# Reading a nanobody interface, swap by swap

The target was a putative quinol monooxygenase from Gammaproteobacteria, possibly one domain of it. Its site combined a helical face with a neighbouring loop and strand, and the binder was a 112-residue nanobody. Every structure and binding outcome here came from computation, and nothing was measured.

Target sequence: MSIVVNLQSKAKPETTTKLISFIEEKLPAVRGFSGCMQVSICLNRDSGDLLFYEKWSSKEAHEKYLLNIQNNGVMAQLMSYLSDPPTVNYYESLDI

Starting nanobody: EVQLVESGGGLVQAGGSLRLSCVASGITVSTSFLAWYRQPPGNERDWVATIFAGGISYADSVKGRFTVSRDNAKNTLYLQMNSLEPEDTATYYCWDFYTNIWGQGTLVTVSS

Predicted starting complex, target first:
């Protein structure tokens, strides 16, 4: 049973371009991580609201990814670009 | 219910040290995804440090000066702040990733 992971944050206005480049550089790694099914990045340019819309095979697979980026320094770099901490919501993907 | 309560803030001279505490209830600090943030007066919140699954990450501005630790028996997260600079003046918050719960904050003022 797959899950949807919705991560919401806000880009710092002065670093938005660098943040987008950083995400683009890291996307192949997250998309290739065990259990990752989809990652889409959305930005509201008026508000700076940033959405990571993701689909994972399980919550545990997503948590293993979070641990990986904690250990390799990607988490720290991502946090440095954001004005708000990411908030996470998990949803069951309904087959309807 | 989840609660996070920070303490240990105060006035300290540049070069000094201070230890902040974040006492948790409703979650277990040893298994939680927790972070320290700070908000300088009149500015946005800045990330300071994250602890998850035994791993700790620090912002570049605090690396080598700040240390995160925890006391599982007291269900408490600590931030040891050494070599404090006036730029470290801020309200410091702890935050839980999964619940999105913030503490009330504790004010640290570093005088020159």
């Amino acid at each position: 049973m797959s899950i949807v992971v919705n991560l919401q944050s806000k880009a710092k206005p002065e670093t938005t371009t660098k943040l987008i480049s950083f995400i683009e550089e890291k996307l192949p790694a997250v998309r290739g991580f065990s259990g990752c099914m989809q990652v889409s990045i959305c930005l509201n340019r008026d508000s700076g609201d940033l959405l990571f819309y993701e689909k994972w095979s399980s919550k545990e697979a997503h948590e293993k990814y979070l641990l990986n980026i904690q250990n390799n320094g990607v988490m720290a770099q991502l946090m440095s670009y954001l004005s708000d901490p990411p908030t996470v919501n998990y949803y069951e993907s309904l087959d309807i | 219910e989840v609660q996070l309560v920070e303490s240990g803030g105060g006035l300290v001279q540049a070069g000094g040290s201070l230890r902040l505490s974040c006492v948790a209830s409703g979650i277990t600090v040893s298994t939680s995804f927790l972070a320290w943030y700070r908000q300088p007066p009149g500015n946005e919140r800045d990330w300071v440090a994250t602890i998850f699954a035994g791993g700790i990450s620090y912002a570049d501005s605090v690396k080598g000066r700040f240390t995160v630790s925890r006391d599982n028996a007291k269900n408490t997260l600590y931030l040891q702040m050494n070599s404090l600079e006036p730029e470290d003046t801020a309200t410091y918050y702890c935050w839980d990733f999964y619940t999105n719960i913030w503490g009330q904050g504790t004010l640290v003022t570093v005088s020159s």

Numbering runs sequentially along each chain, not by an antibody scheme. Each design was built from and compared with the parent, the best design up to that point. Swapped residues always belong to the nanobody.

## 1. Tyr58 to Asp, Phe97 to Asp

Tyr58 in CDR2 grazed the target's Ala76, while Phe97 in CDR3 packed against its Leu7, Leu66 and Val88. Against the parent, this design lost heavily on predicted binding. No reliable pose emerged. Placing a charge in that greasy patch was plausibly costly, though either swap could have been responsible.

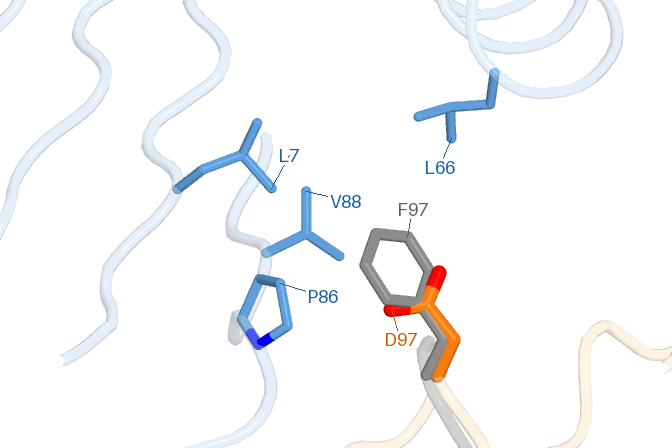
Phe97 to Asp on the parent's pose, with the old side chain gray, the new one orange, and target Leu7, Leu66, Pro86 and Val88 blue. Throughout, dashed lines are the polar contacts of just the one model drawn; the description keeps to bonds found in a majority of the models.

## 2. Asn100 to Ser

Asn100 in CDR3 rested on the target's Thr87. Predicted affinity came out about even with the parent's. Serine only brushed Thr87 and Val88, suggesting that the original contact contributed little.

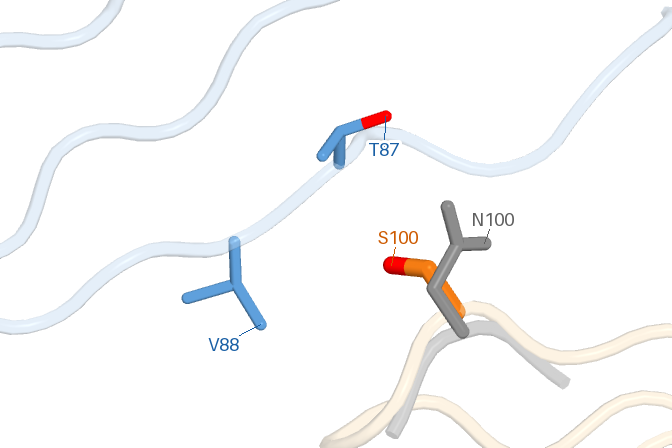
Asn100 to Ser beside target Thr87 and Val88.

## 3. Thr50 to Ser, Ser57 to Thr, Phe97 to Leu

In CDR2, Thr50 and Ser57 lightly touched the target's Gln70, and Ser57 also its Ala76; Phe97 covered the greasy patch. The design ranked lower for predicted binding. Both new CDR2 residues hydrogen-bonded to Gln70, but Leu97 retained only Val88. The lost packing may have outweighed the polar gains.

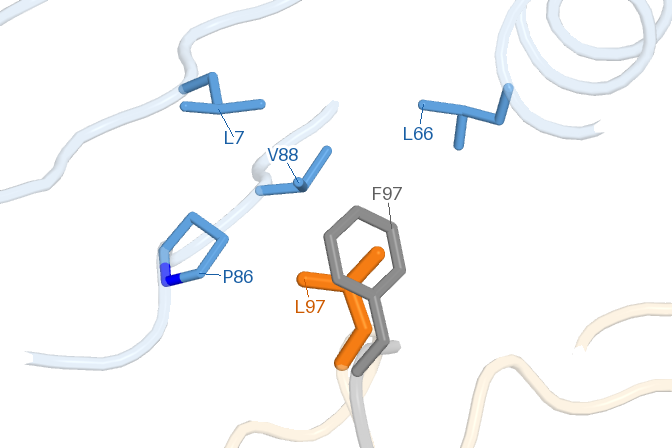
Phe97 to Leu near target Leu7, Leu66, Pro86 and Val88.

## 4. Gly55 to Ser

Gly55 in CDR2 made a backbone hydrogen bond to the target's Gln70. The swap brought a gain in computed affinity. Serine kept that bond and added one to the target's Asn71, probably because its small hydroxyl suited this polar stretch of helix. This design became the parent.

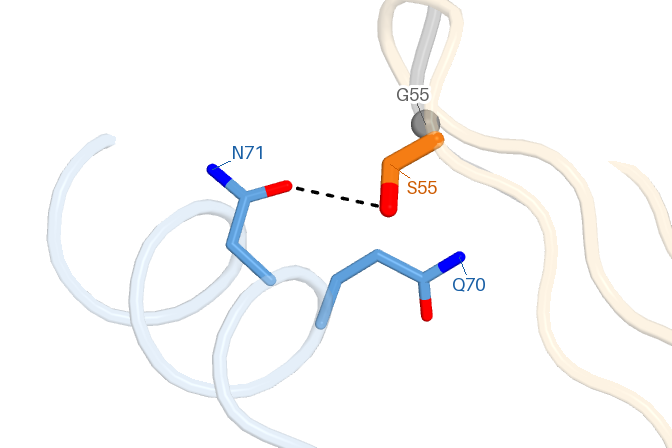
Gly55 to Ser beside target Gln70 and Asn71.

## 5. Phe33 to Val

Phe33 in CDR1 lay against the target's Met75. The predicted verdict was an impaired binder. Valine held no stable contact with the target; although hydrophobic, it was apparently too short to reach the methionine.

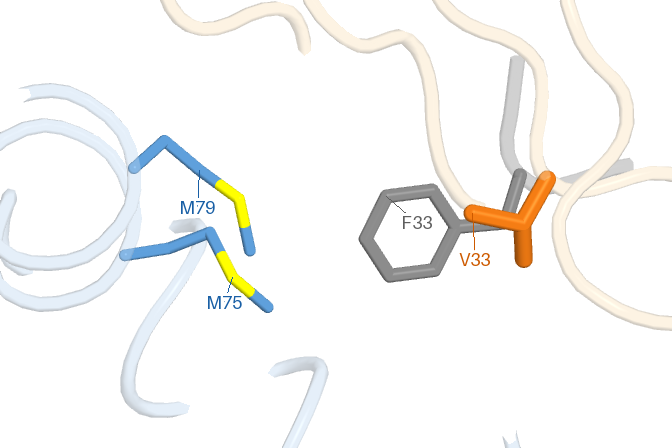
Phe33 to Val near target Met75 and Met79.

## 6. Ser57 to Phe

Ser57 skimmed the target's Gln70 and Ala76. The outcome for modelled engagement was a large loss. The complex could not be placed confidently, so contacts offered no explanation. Perhaps the ring did not fit this parent's binding geometry.

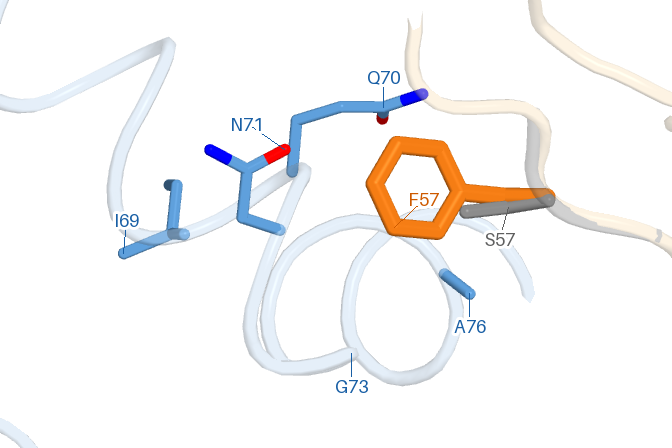
Ser57 to Phe on the parent's pose, near target Gln70, Asn71, Gly73 and Ala76.

## 7. Thr50 to Asn, Phe52 to Leu, Phe97 to Tyr

Thr50 now packed on the target's Gln70 and bonded to it through the backbone. Phe52 in CDR2 met the target's Leu66, Leu67 and Gln70, and Phe97 its Leu7, Leu66 and Val88. The design roughly tied with the parent on predicted binding. Leu52 and Tyr97 kept the same partners, Asn50 hydrogen-bonded to Gln70, and Ser57 gained a bond to Gln70's backbone. Similar chemistry seemed to preserve the interface, and the parent stayed.

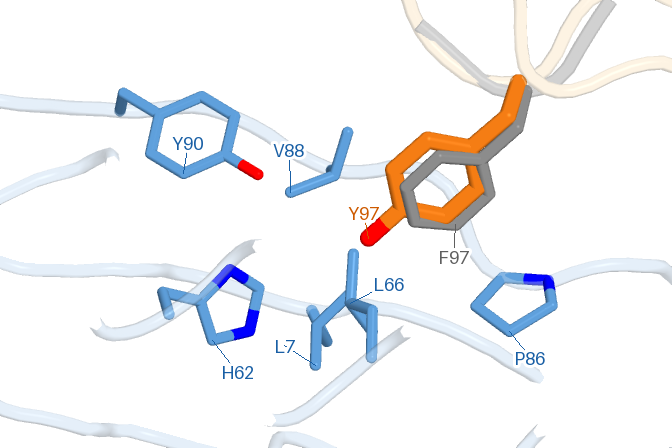
Phe97 to Tyr among target Leu7, Leu66, Val88 and their neighbours.

## 8. Ala53 to Ser

Ala53 in CDR2 sat against the target's Leu67. Computed affinity came out essentially level. Serine made the same contact, so either small side chain appeared adequate.

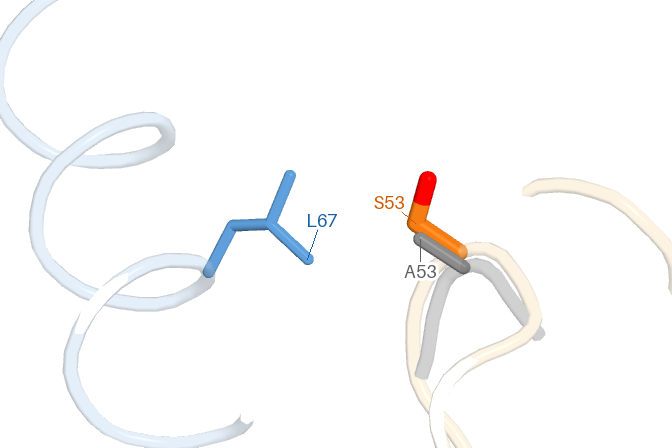
Ala53 to Ser beside target Leu67.

## 9. Ser55 to Leu, Phe97 to His, Tyr98 to Leu

Ser55 bonded to the target's Gln70 and Asn71, Phe97 occupied the greasy patch, and Tyr98 in CDR3 leaned on the target's Glu63 and Tyr90. The design ranked far below the parent for predicted binding, with no dependable pose. Removing a hydroxyl from CDR2 while altering both CDR3 rings probably disturbed too much, but the effects could not be separated.

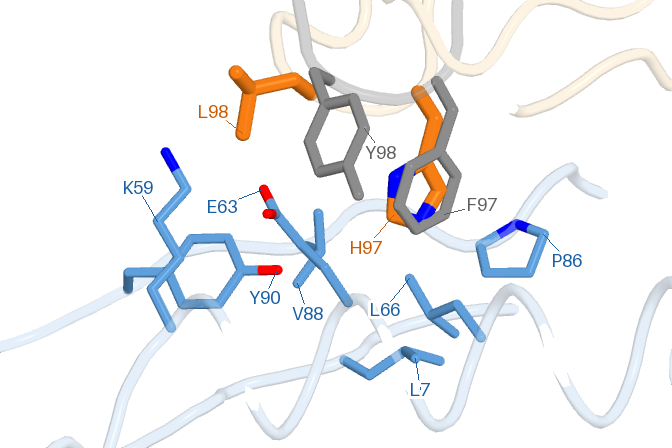
Phe97 to His and Tyr98 to Leu near target Leu7, Glu63, Leu66, Val88 and Tyr90.

## 10. Trp95 to Glu

Trp95 in CDR3 packed against the target's Pro85. The swap caused a steep drop in computed affinity, and the model found no convincing pose. Glutamate probably paid to shed water beside a proline that offered it no polar partner.

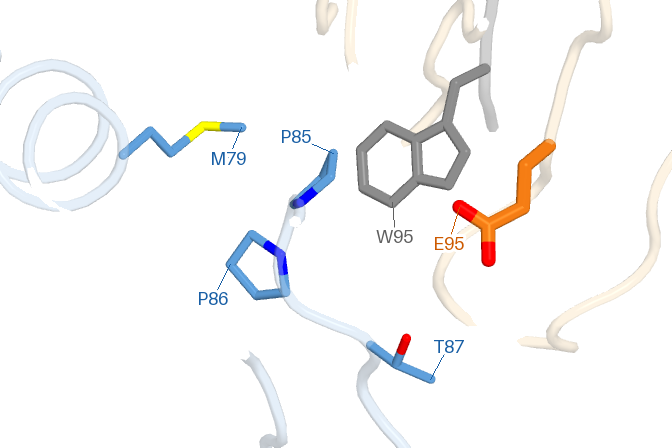
Trp95 to Glu near target Met79, Pro85, Pro86 and Thr87.

## 11. Ile56 to Glu, Ser57 to Phe

Both CDR2 residues grazed the target's Gln70, and Ser57 also its Ala76. The prediction was a severely impaired binder, without a trustworthy pose. Phe57 alone had done similar damage in this parent, so Glu56 evidently offered no rescue.

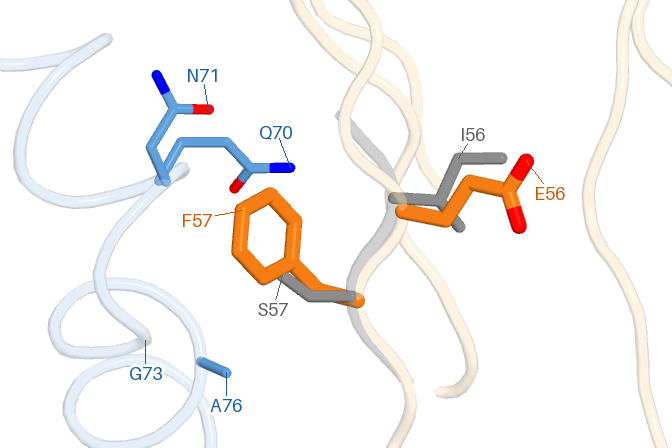
Ile56 to Glu and Ser57 to Phe on the parent's pose, near target Gln70, Asn71, Gly73 and Ala76.

## 12. Phe52 to Pro, Phe97 to Ser, Tyr98 to Trp

Phe52 and Phe97 covered the target's Leu66 and nearby residues, while Tyr98 met its Glu63 and Tyr90. Modelled engagement suffered a large loss, leaving the pose uncertain. Serine removed hydrophobic surface and proline may have distorted CDR2, but no single swap could be blamed.

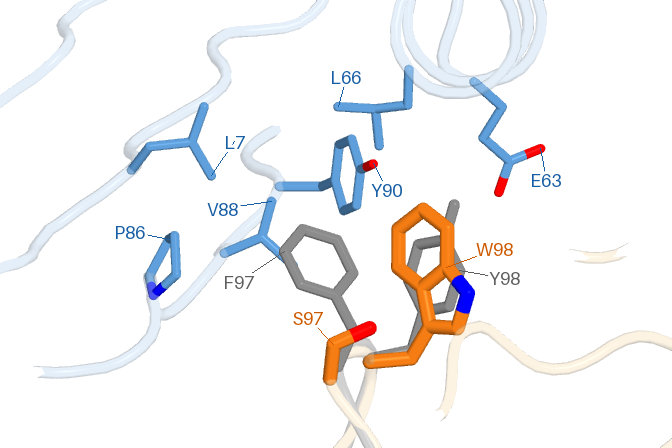
Phe97 to Ser and Tyr98 to Trp on the parent's pose, near target Leu7, Glu63, Leu66, Val88 and Tyr90.

## 13. Ala53 to Ser, Ser57 to Phe, Asn100 to Gln

Ala53 touched the target's Leu67, Ser57 skimmed its Gln70 and Ala76, and Asn100 rested on its Thr87. This design won on predicted binding and became the parent.

The pose shifted. Phe57 spread across the target's Asn71, Asn72, Gly73 and Ala76, Ser53 brushed Asn71, and Gln100 kept Thr87. In the framework, Tyr37 reached the target's Met79 and Glu44 bonded to its Ser83. Thr50 and Ser55 lost their backbone bonds to Gln70, and Phe52 left Leu66. Alone, Ser53 had been neutral and Phe57 very damaging, so the gain seemed to depend on the combination, perhaps because the new pose made room for the ring.

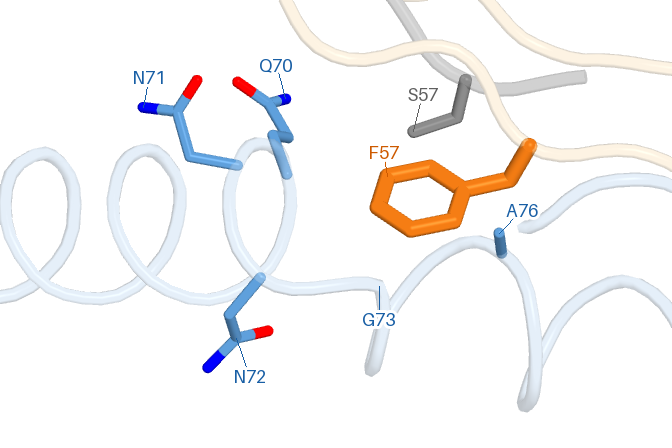
Ser57 to Phe beside target Gln70, Asn71, Asn72, Gly73 and Ala76.

## 14. Thr50 to Met, Ser55 to Gln

Thr50 now packed on the target's Met79, while Ser55 lay against its Asn71 and bonded to that residue's backbone. Predicted affinity came out far behind the parent's. Met50 touched the target's Ala76 instead, and Gln55 kept the bond but not the packing. These modest changes hardly explained so large a loss, though longer side chains may have crowded the interface.

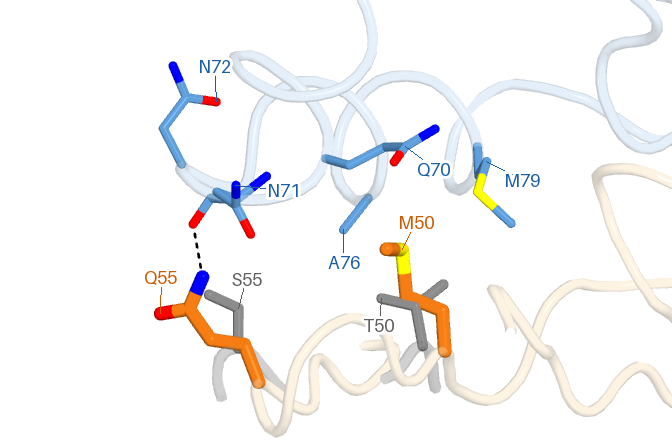
Thr50 to Met and Ser55 to Gln near target Gln70, Asn71, Ala76 and Met79.

## 15. Phe52 to Asn, Trp95 to Val

Phe52 lay against the target's Leu67, Gln70 and Asn71, and Trp95 against its Met79 and Pro85. The design ranked higher for predicted binding and became the parent.

Asn52 hydrogen-bonded to Gln70 and Asn71, while Val95 retained Pro85. The nanobody's Tyr37 and Trp102 reached the target's Asp84, Phe97 traded Leu66 for Pro86, and Glu44 lost its bond to Ser83. An amide plausibly suited the target's amides, and a smaller nonpolar residue may have let the framework approach, but neither swap was tested alone.

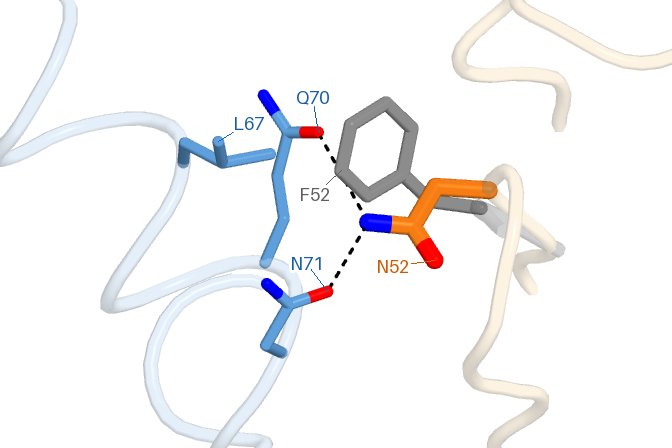
Phe52 to Asn beside target Leu67, Gln70 and Asn71.

## 16. Asn52 to Ser

Asn52 bonded to the target's Gln70 and Asn71. The swap brought no real change in computed affinity. Serine kept only the Asn71 bond, while framework Arg45 gained contact with the target's Ser83. The Gln70 bond therefore looked dispensable, though the parent was retained.

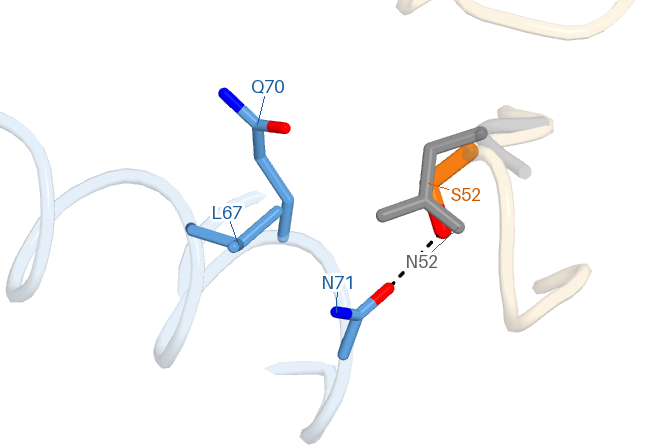
Asn52 to Ser beside target Leu67, Gln70 and Asn71.

## 17. Phe57 to Arg

Phe57 covered the target's Asn71, Asn72, Gly73 and Ala76. The predicted verdict was a badly impaired binder. Arginine kept Ala76 and bonded to the backbone of the target's Gln70 and Asn71, but the nanobody's Phe33 lost Met79, Asn52 its Asn71 bond, and Tyr98 its Gln70 bond. In this pose, new hydrogen bonds apparently could not replace a flat ring.

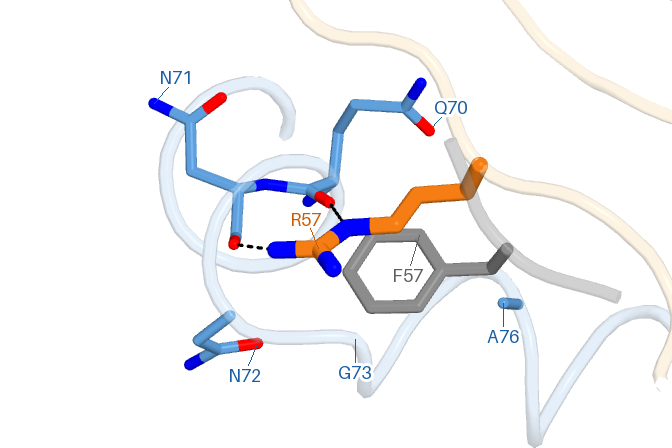
Phe57 to Arg beside target Gln70, Asn71, Asn72, Gly73 and Ala76.

## What the target wanted

Design 15 was the overall best, with a confidently modelled interface and far better predicted binding than the start. It carried Asn52, Ser53, Ser55, Phe57, Val95 and Gln100.

Final nanobody: EVQLVESGGGLVQAGGSLRLSCVASGITVSTSFLAWYRQPPGNERDWVATINSGSIFYADSVKGRFTVSRDNAKNTLYLQMNSLEPEDTATYYCVDFYTQIWGQGTLVTVSS

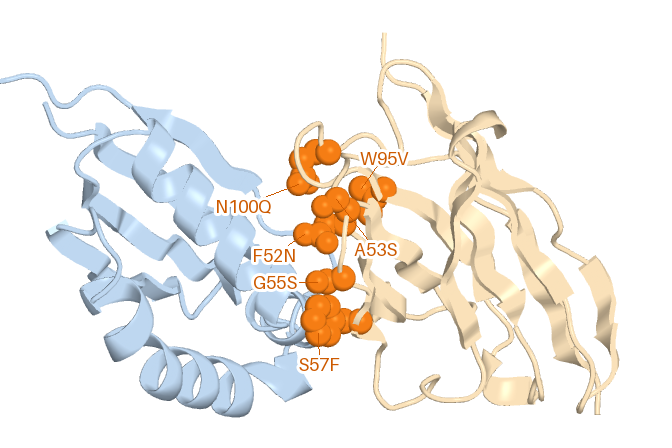
The final complex, with the target pale blue, the nanobody pale orange, and side chains differing from the start as orange spheres.

The predictions favored aromatic cover over the target's nonpolar surface: Phe33 on Met75 and Met79, and Phe97 on Met75, Pro85, Pro86 and Val88. Position 95 suited an uncharged, hydrophobic side chain against Pro85. Framework Tyr37, Trp47 and Trp102 extended the packing, while Arg45 and Asp46 formed salt bridges with the target's Asp84 and Lys12, although none of these was varied.

Near the target's Gln70 and Asn71, the predictions favored small polar residues: Ser at 55 and, in the final pose, Asn or Ser at 52. Phe57 suited the surface around the target's Gly73, but only in designs that also carried Ser53 and Gln100.

The predictions argued against shortening residue 33 and against charge at 95 or 57. Less certainly, since these swaps came in groups, they disfavored replacing the phenyl ring at 97 or lengthening residues 50 and 55 together.